# Designing a minibinder against LRAT domain containing 2a

The target is LRAT domain containing 2a from Euteleostomi, possibly a single domain of it.

Target sequence: EAPSLPGDLVEFVATGQYPHWAVYVGDFQVVHLHRAEVKNSFLTDASQGRRCRIVNDLYKFKALGPDMVVQNAMEQVGLKDRELSWRNSECFAAWCRFGKREFKMGGEIRIGKQPYRLKIFMSDKHSHVLNVSLFILCPVT

Starting binder: VTLEEIREIFKGMEVDDDNINIAKKRIEYLEEDLAMVNADIAENGATKPTRNFKKYVEDRLEVFRLILKVLKEKKAAQ

Predicted structure:
Amino acid sequence: EAPSLPGDLVEFVATGQYPHWAVYVGDFQVVHLHRAEVKNSFLTDASQGRRCRIVNDLYKFKALGPDMVVQNAMEQVGLKDRELSWRNSECFAAWCRFGKREFKMGGEIRIGKQPYRLKIFMSDKHSHVLNVSLFILCPVT
Amino acid sequence: VTLEEIREIFKGMEVDDDNINIAKKRIEYLEEDLAMVNADIAENGATKPTRNFKKYVEDRLEVFRLILKVLKEKKAAQ
């Protein structure tokens, strides 16, 4: 499935590789957090032969306008290592599309011996009720 | 991970149908991924990378299935 609109969130998935998230920025290009660096890449280079899946529907947040999503993504290109605010590609891509979010809830769980942190993001900054709209599961180590 | 651990994480939250539908959609995509890796293993044999990917998918399915169950419980009690 090819992304068609700038601002789309895409997931690259294949057997034998961990899934990877990116933001489509138009002209067959994506911006993504890869190997501790925010990069602008051609879609085919970023996919590395994985399926491309548009995953906008995994999130119940009001998205920023497409131009703003692209701007958020492109402004971060070149950040690396200690400059990074995001722990994985999904967190980066979601930030580009939805903007600043305060992390309010979460907990550590174990799957076998491996600890994970479940991150839960608020949908609106003015809500008195936590409305869970984003679930991100991150390995603790 | 246990159902009680997941309940504790969501304690005090209000749940709506959109939350439930998002969890269902994540499970749907993970089930598709599981089918894909199982087909690959059946055709080509298991390798360390495909075993690792399968475990990744199974671990996430376990978590999100528990999340869905908790969300449904909370919605029913509201």
């Amino acid at each position: 499935e090819a992304p068609s609109l700038p601002g789309d969130l895409v997931e690259f998935v294949a057997t034998g590789q961990y899934p990877h998230w990116a933001v489509y920025v138009g002209d067959f290009q994506v911006v993504h957090l890869h190997r501790a660096e925010v990069k602008n890449s051609f879609l085919t280079d970023a996919s590395q032969g994985r399926r491309c899946r548009i995953v906008n529907d995994l999130y119940k947040f009001k998205a920023l306008g497409p131009d703003m999503v692209v701007q958020n993504a492109m402004e971060q290109v070149g950040l690396k290592d200690r400059e990074l605010s995001w722990r994985n590609s999904e967190c980066f891509a979601a930030w580009c599309r939805f903007g600043k979010r305060e992390f309010k809830m979460g907990g550590e769980i174990r799957i076998g011996k491996q600890p994970y942190r479940l991150k839960i993001f608020m949908s609106d900054k003015h809500s008195h009720v936590l409305n869970v709209s984003l679930f991100i599961l991150c390995p603790v180590t | 991970v246990t159902l009680e651990e997941i309940r504790e994480i969501f304690k005090g939250m209000e749940v709506d149908d959109d939350n439930i539908n998002i969890a269902k959609k994540r499970i749907e995509y993970l089930e598709e991924d599981l089918a894909m890796v199982n087909a690959d293993i059946a055709e080509n044999g298991a390798t360390k990378p495909t075993r690792n990917f399968k475990k990744y998918v199974e671990d996430r399915l376990e978590v999100f299935r528990l999340i869905l169950k908790v969300l449904k419980e909370k919605k029913a009690a509201q």

All structures and outcomes here come from comparing computed predictions, and none is measured.

## The binder's loop and helical contacts

Round 1 tries Glu14Lys in the binder's loop, where the glutamate rests against target Val129. Predicted binding is about the same. The lysine only grazes target His128, Val129 and Leu130, so charge seems to matter little here.

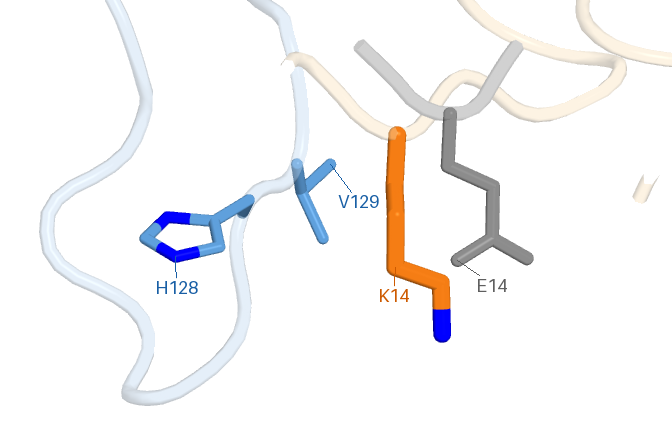
Glu14Lys near target His128 and Val129, with the old side chain gray, the new one orange and target residues blue. Here and below, any dashes link polar atoms that lie close in one sampled model; a bond that most other predictions lack is treated as absent in the text.

Round 2 makes Asp40Glu in helix 2, lengthening a side chain that touches and hydrogen-bonds to target Thr15. The model sees no real change. Glutamate hardly reaches that threonine, which suggests the hydrogen bond is dispensable.

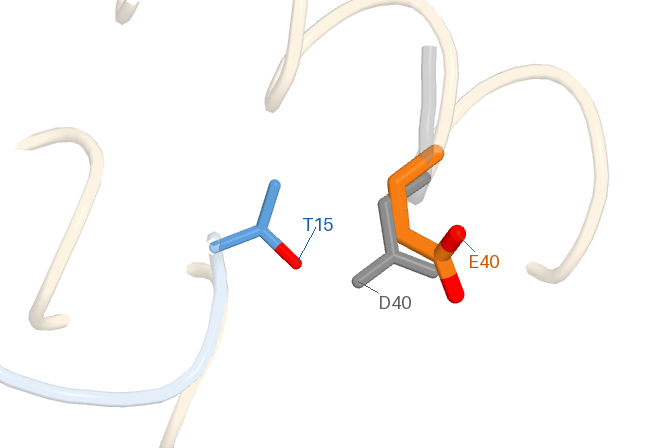
Asp40Glu beside target Thr15.

In round 3, Met13Tyr replaces a loop residue lying against target Met105, Leu130 and Val132. Predicted binding holds level. The ring trades target Val132 for Met122, apparently an even exchange of nonpolar contacts.

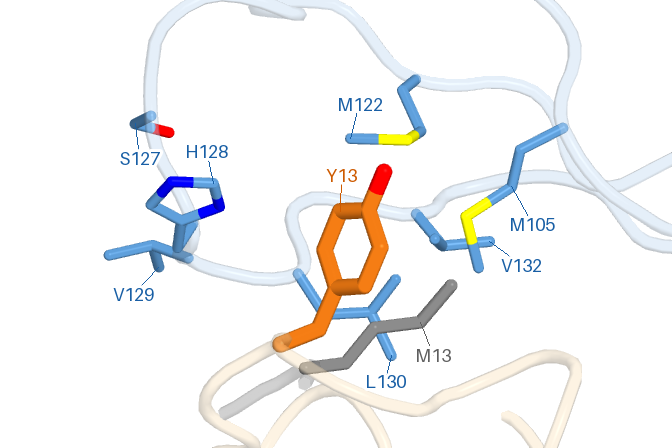
Met13Tyr among target residues including Met105, Met122, Leu130 and Val132.

Round 4 combines Met13Phe in the loop with Arg26Lys and Asp33Ala in helix 2. Binder Arg26 touches target Leu58, pairs with Glu90 and hydrogen-bonds to the Phe135 backbone, while binder Asp33 pairs with target Arg53 near Glu11. The predicted loss is large. The model cannot place this binder reliably, so neither a contact nor a single replacement can be blamed.

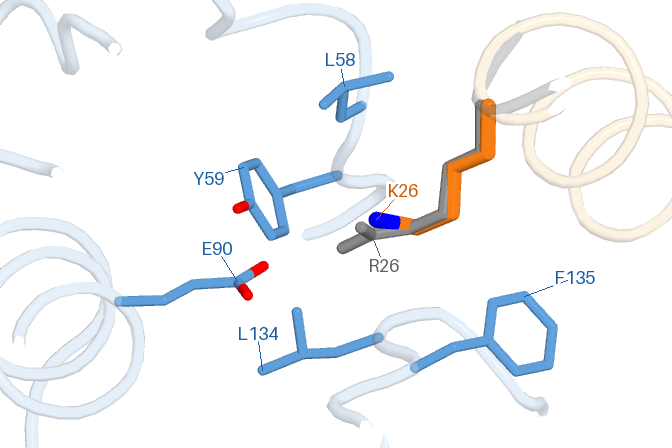
Arg26Lys, with the variant laid onto the earlier pose, near target Leu58, Glu90 and Phe135.

Round 5 tests Phe64Val in helix 3, where the ring meets target Phe135. The design is about as likely to bind, by the model. Valine makes no lasting contact, so this aromatic pairing probably contributes little.

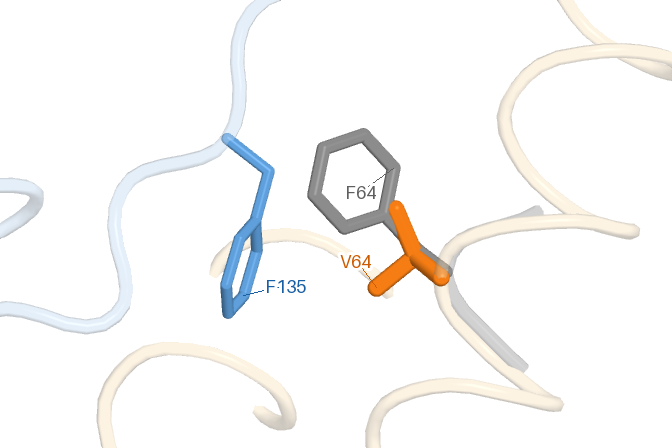
Phe64Val beside target Phe135.

Round 6 brings Asp18Gln to helix 2, at a salt bridge with target Lys60. Predicted binding hardly moves, and the starting binder remains the best design so far. Glutamine still lies against the lysine, suggesting that this position can do without its charge.

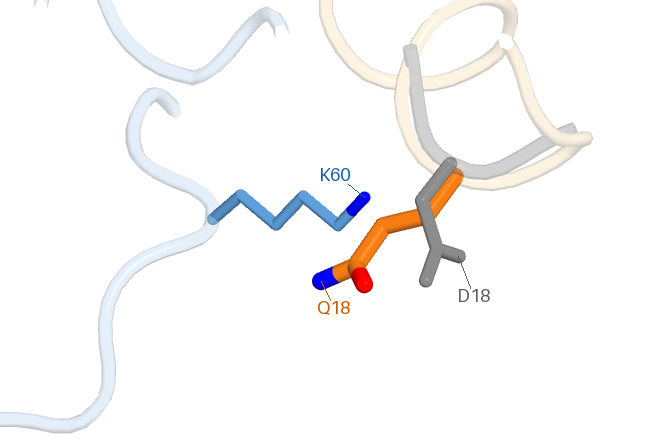
Asp18Gln beside target Lys60.

## Around target Leu58, Lys60 and Ile111

Round 7 makes Met13Glu in the loop, plus Asn19Asp and Tyr29His in helix 2. Binder Met13 has its nonpolar contacts, and binder Asn19 hydrogen-bonds to target Asn131 and the Val132 backbone. Binder Tyr29 lies against target Arg53, Val55 and Leu58 and hydrogen-bonds to Asp57.

The set is predicted to improve binding, and all three replacements are carried forward. Glu13 retains contact with target Val132, Asp19 forms a salt bridge with target Lys60, and His29 sits against target Arg53 and Leu58, with a backbone hydrogen bond to the arginine. The new polar pairings may explain the gain, though this round cannot divide the credit.

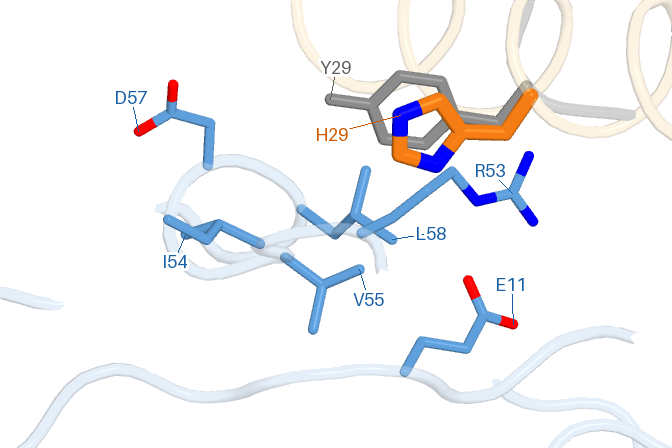
Tyr29His among target residues including Arg53, Val55, Asp57 and Leu58.

Round 8 applies Glu13Asp, Ile22Gln and Asp59Glu to this design. Glu13 touches target Val132, Ile22 in helix 2 lies against target Leu58, Tyr59 and Lys60, and Asp59 in helix 3 meets target Ile111. Predicted binding is much weaker. Each residue keeps its partners, leaving the result unexplained by contacts. Burying a polar amide at binder position 22 could be costly, but that replacement is not isolated.

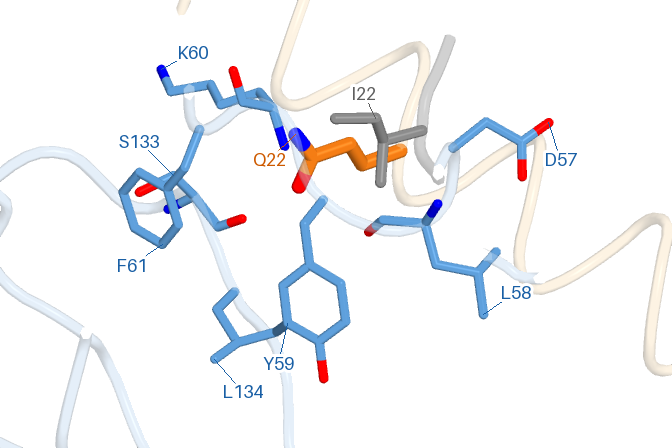
Ile22Gln near target Leu58, Tyr59 and Lys60.

In round 9, Asp59Asn removes the binder's charge beside target Ile111. There is no appreciable predicted gain or loss. Asparagine keeps the contact, probably because its shape is so similar.

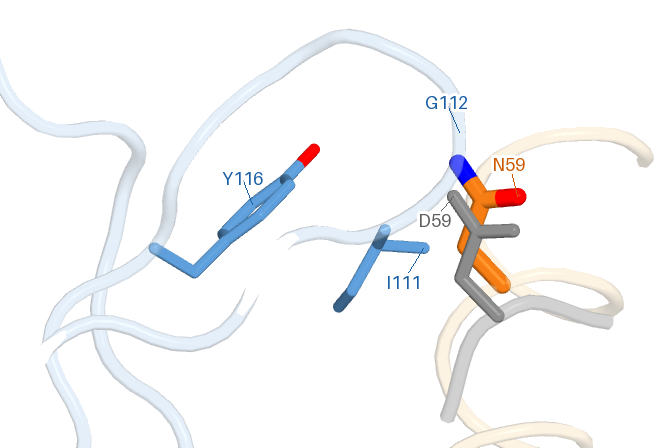
Asp59Asn with target Ile111, Gly112 and Tyr116.

Round 10 tries Asp19Gln, at the binder's salt bridge to target Lys60. This is predicted to impair binding. Glutamine leaves the lysine and merely brushes target Phe135. A short, negatively charged side chain appears to suit this position, where it can meet the lysine's positive tip.

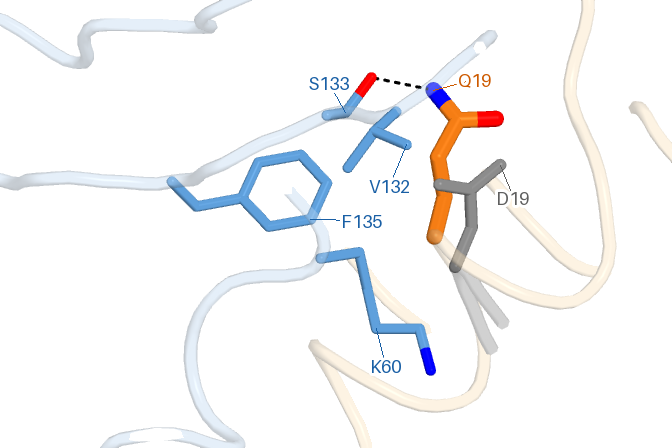
Asp19Gln with target Lys60, Val132, Ser133 and Phe135.

Round 11 makes Glu13Gly, removing the loop side chain that touches target Val132. Modelled binding stays close to that of the best design so far. Glycine only skims target His128 and Leu130, so the glutamate is unlikely to be essential in this pose.

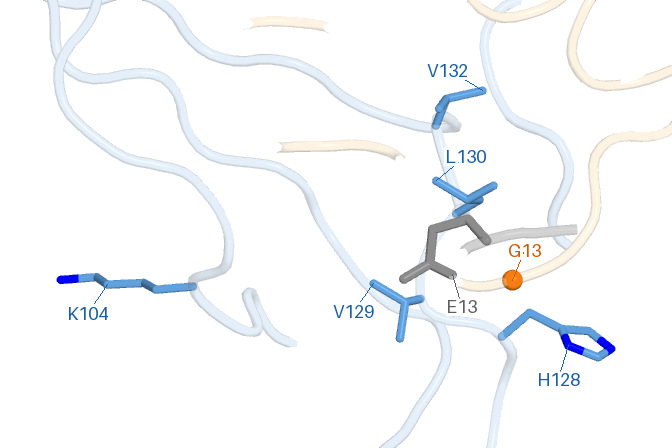
Glu13Gly near target His128, Leu130 and Val132.

## Target Leu137 and the helix 2 contacts

Round 12 tests Arg60Gln in helix 3, where the arginine now scarcely reaches target Leu137. Predicted binding is essentially unchanged. Glutamine settles against that leucine and hydrogen-bonds to its backbone, but binder Arg26 loses its hydrogen bond to target Leu58. The changes may offset each other.

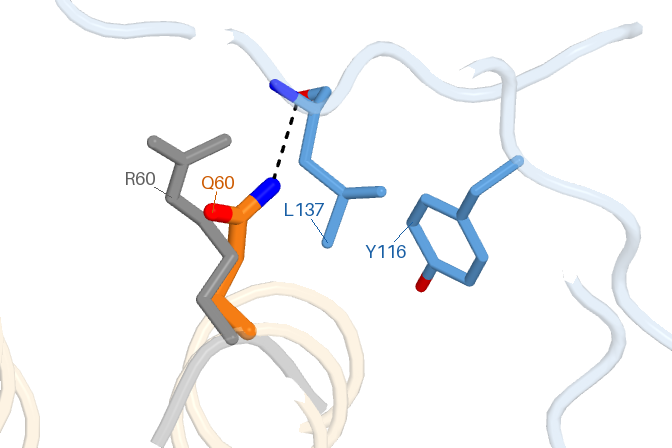
Arg60Gln with target Tyr116 and Leu137.

Round 13 combines Asp19Gln, Arg26Trp and Lys55His. Asp19 pairs with target Lys60, and Arg26 pairs with target Glu90 while hydrogen-bonding to the target backbone at Leu58 and Phe135. Lys55, in helix 3, has no stable partner. The variant is less likely to bind, by the model.

Trp26 meets target Trp21 and keeps the Leu58 hydrogen bond, but both salt bridges disappear, and binder His55 finds no partner. Since Asp19Gln alone gives a predicted loss, the tryptophan's share is uncertain.

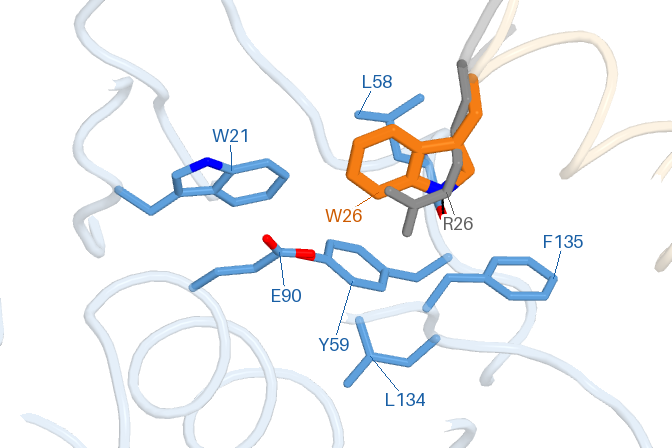
Arg26Trp near target Trp21, Leu58, Glu90 and Phe135.

Round 14 brings Asp40Gly, Arg60Val and Ile67Met. Asp40 hydrogen-bonds to target Thr15, Arg60 grazes target Leu137, and Ile67 in helix 3 has no persistent contact. Predicted binding comes out about even. The binder shifts, with none of the new residues steadily touching the target, which suggests these positions carry little of the interface.

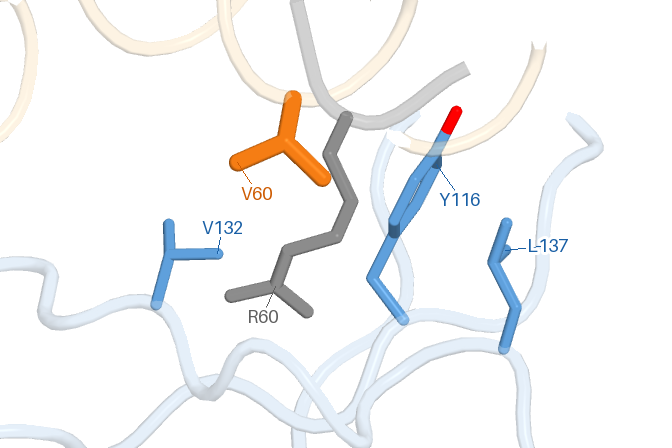
Arg60Val with target Tyr116, Val132 and Leu137.

In round 15, Glu13Arg, Asp40Pro and Arg60Trp replace residues that meet target Val132, Thr15 and, faintly, Leu137, respectively. The result is a predicted loss. Arg13 hydrogen-bonds to the target Met105 backbone and Trp60 lies against target Ile111, Tyr116 and Leu137, while Pro40 hardly reaches target Thr15. Proline may disturb helix 2 at a position that tolerates glutamate and glycine, although the other replacements could also be responsible.

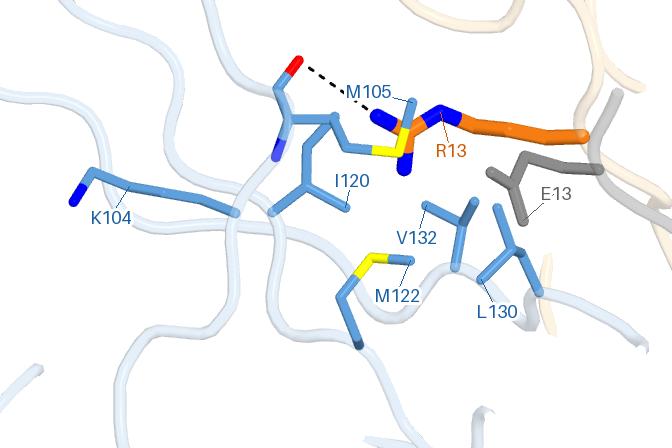
Glu13Arg near target Met105, Ile120 and Val132.

## Around target Arg53, Leu58 and Tyr116

Round 16 makes Asp33Glu, lengthening the helix 2 residue that pairs with target Arg53. Predicted binding is far weaker. The salt bridge survives, but the glutamate presses on target Val13 and approaches the negative charge of target Glu11. Binder His29 loses its backbone hydrogen bond to target Arg53, and binder Glu32 its salt bridge to target Arg51. Crowding and repulsion probably unsettle this polar network, even though the replacement adds just one carbon.

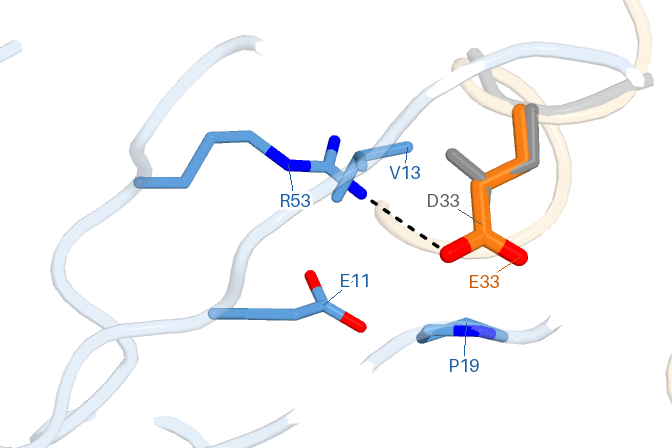
Asp33Glu with target Glu11, Val13, Pro19 and Arg53.

Round 17 combines Ile9Trp, Asp33Trp and Arg60Met. Ile9 in helix 1 touches target Leu118, Asp33 pairs with target Arg53, and Arg60 brushes target Leu137. Together they are predicted to impair binding severely.

In a shifted pose, Trp9 meets target Tyr116 and Pro139, Trp33 meets target Glu11, Val13 and Pro19, and Met60 meets target Leu134. Added bulk and a missing salt bridge at binder position 33 are plausible causes, though not separable from the rest.

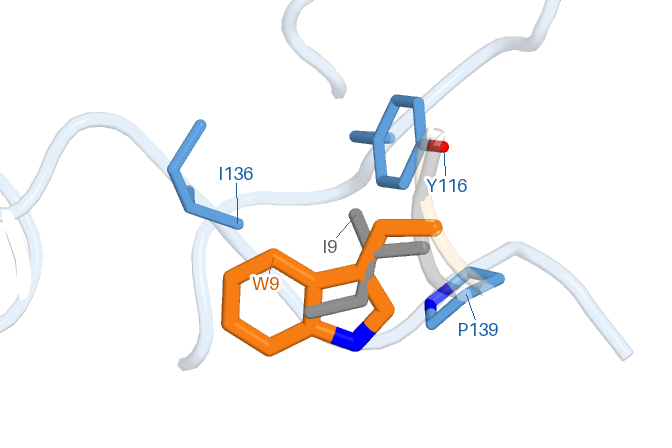
Ile9Trp, with the old binder laid onto the new pose, near target Tyr116, Ile136 and Pro139.

Round 18 tests Arg26Val alone, at the residue that engages target Leu58, Glu90 and Phe135. Predicted binding is weaker. The binder moves, and valine retains only a glancing contact with target Leu58. It likely lacks the reach and hydrogen-bond donors this site favors, and its branched shape is also less suited to a helix.

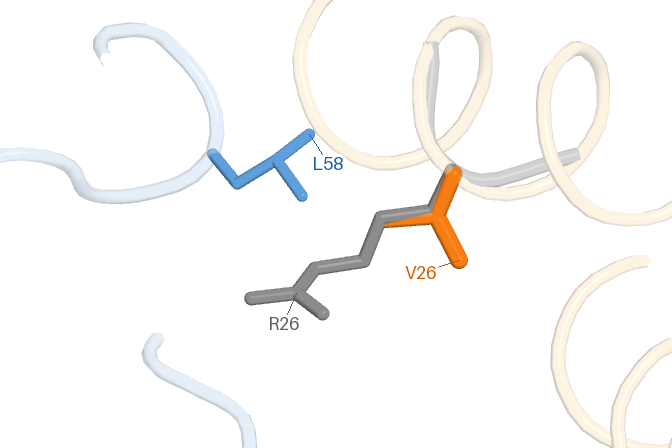
Arg26Val, with the old binder laid onto the new pose, beside target Leu58.

Round 19 tries Phe10Leu in helix 1, where the ring has no consistent target contact in the best design so far. The replacement brings a predicted gain and is kept. The pose shifts, placing leucine against target Ile111 and Tyr116. Binder Ile9 gains packing and a backbone hydrogen bond with target Tyr116, and binder Glu13 hydrogen-bonds to the target Lys113 backbone. The smaller side chain may let helix 1 settle here, outweighing the lost hydrogen bond between binder Arg26 and target Phe135.

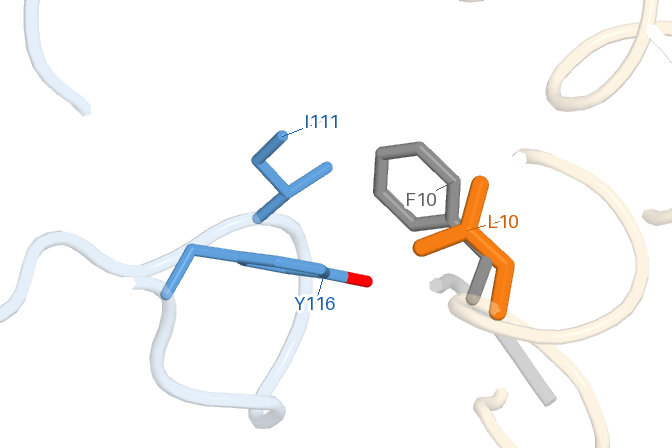
Phe10Leu, with the old binder laid onto the new pose, beside target Ile111 and Tyr116.

## The whole interface

The overall best design carries Phe10Leu, Met13Glu, Asn19Asp and Tyr29His, and its predicted binding is far stronger than the starting binder's.

Final binder: VTLEEIREILKGEEVDDDDINIAKKRIEHLEEDLAMVNADIAENGATKPTRNFKKYVEDRLEVFRLILKVLKEKKAAQ

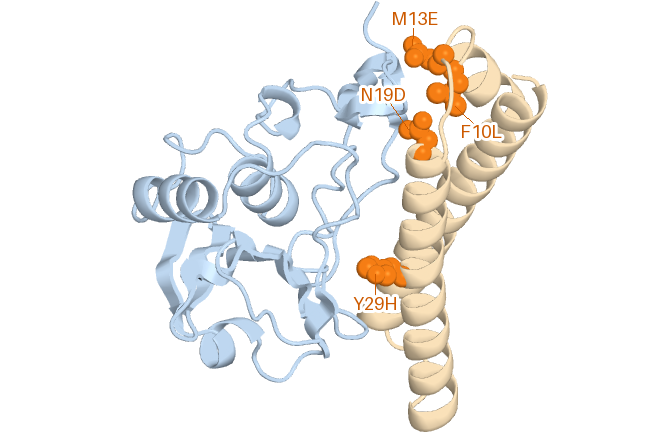
The final complex, with the target pale blue, the binder pale orange and side chains that differ from the start as orange spheres.

The predictions favor a binder anchored through helix 2, with aspartate at position 19 facing target Lys60, aspartate at 33 facing target Arg53, and arginine at 26 reaching the target backbone at Leu58. Nonpolar isoleucine at 22 and histidine at 29 also appear suitable, though their evidence comes from combined replacements. In helix 1, leucine is preferred to phenylalanine at 10, beside target Ile111 and Tyr116.

Binder positions 13, 14, 18, 40, 59, 60, 64 and 67 each tolerate some change in the earlier poses, without a predicted benefit. The predictions argue against lengthening Asp33, exchanging Asp19 for a neutral amide or shortening Arg26 to valine, and more tentatively against a polar residue at 22 or a proline within helix 2.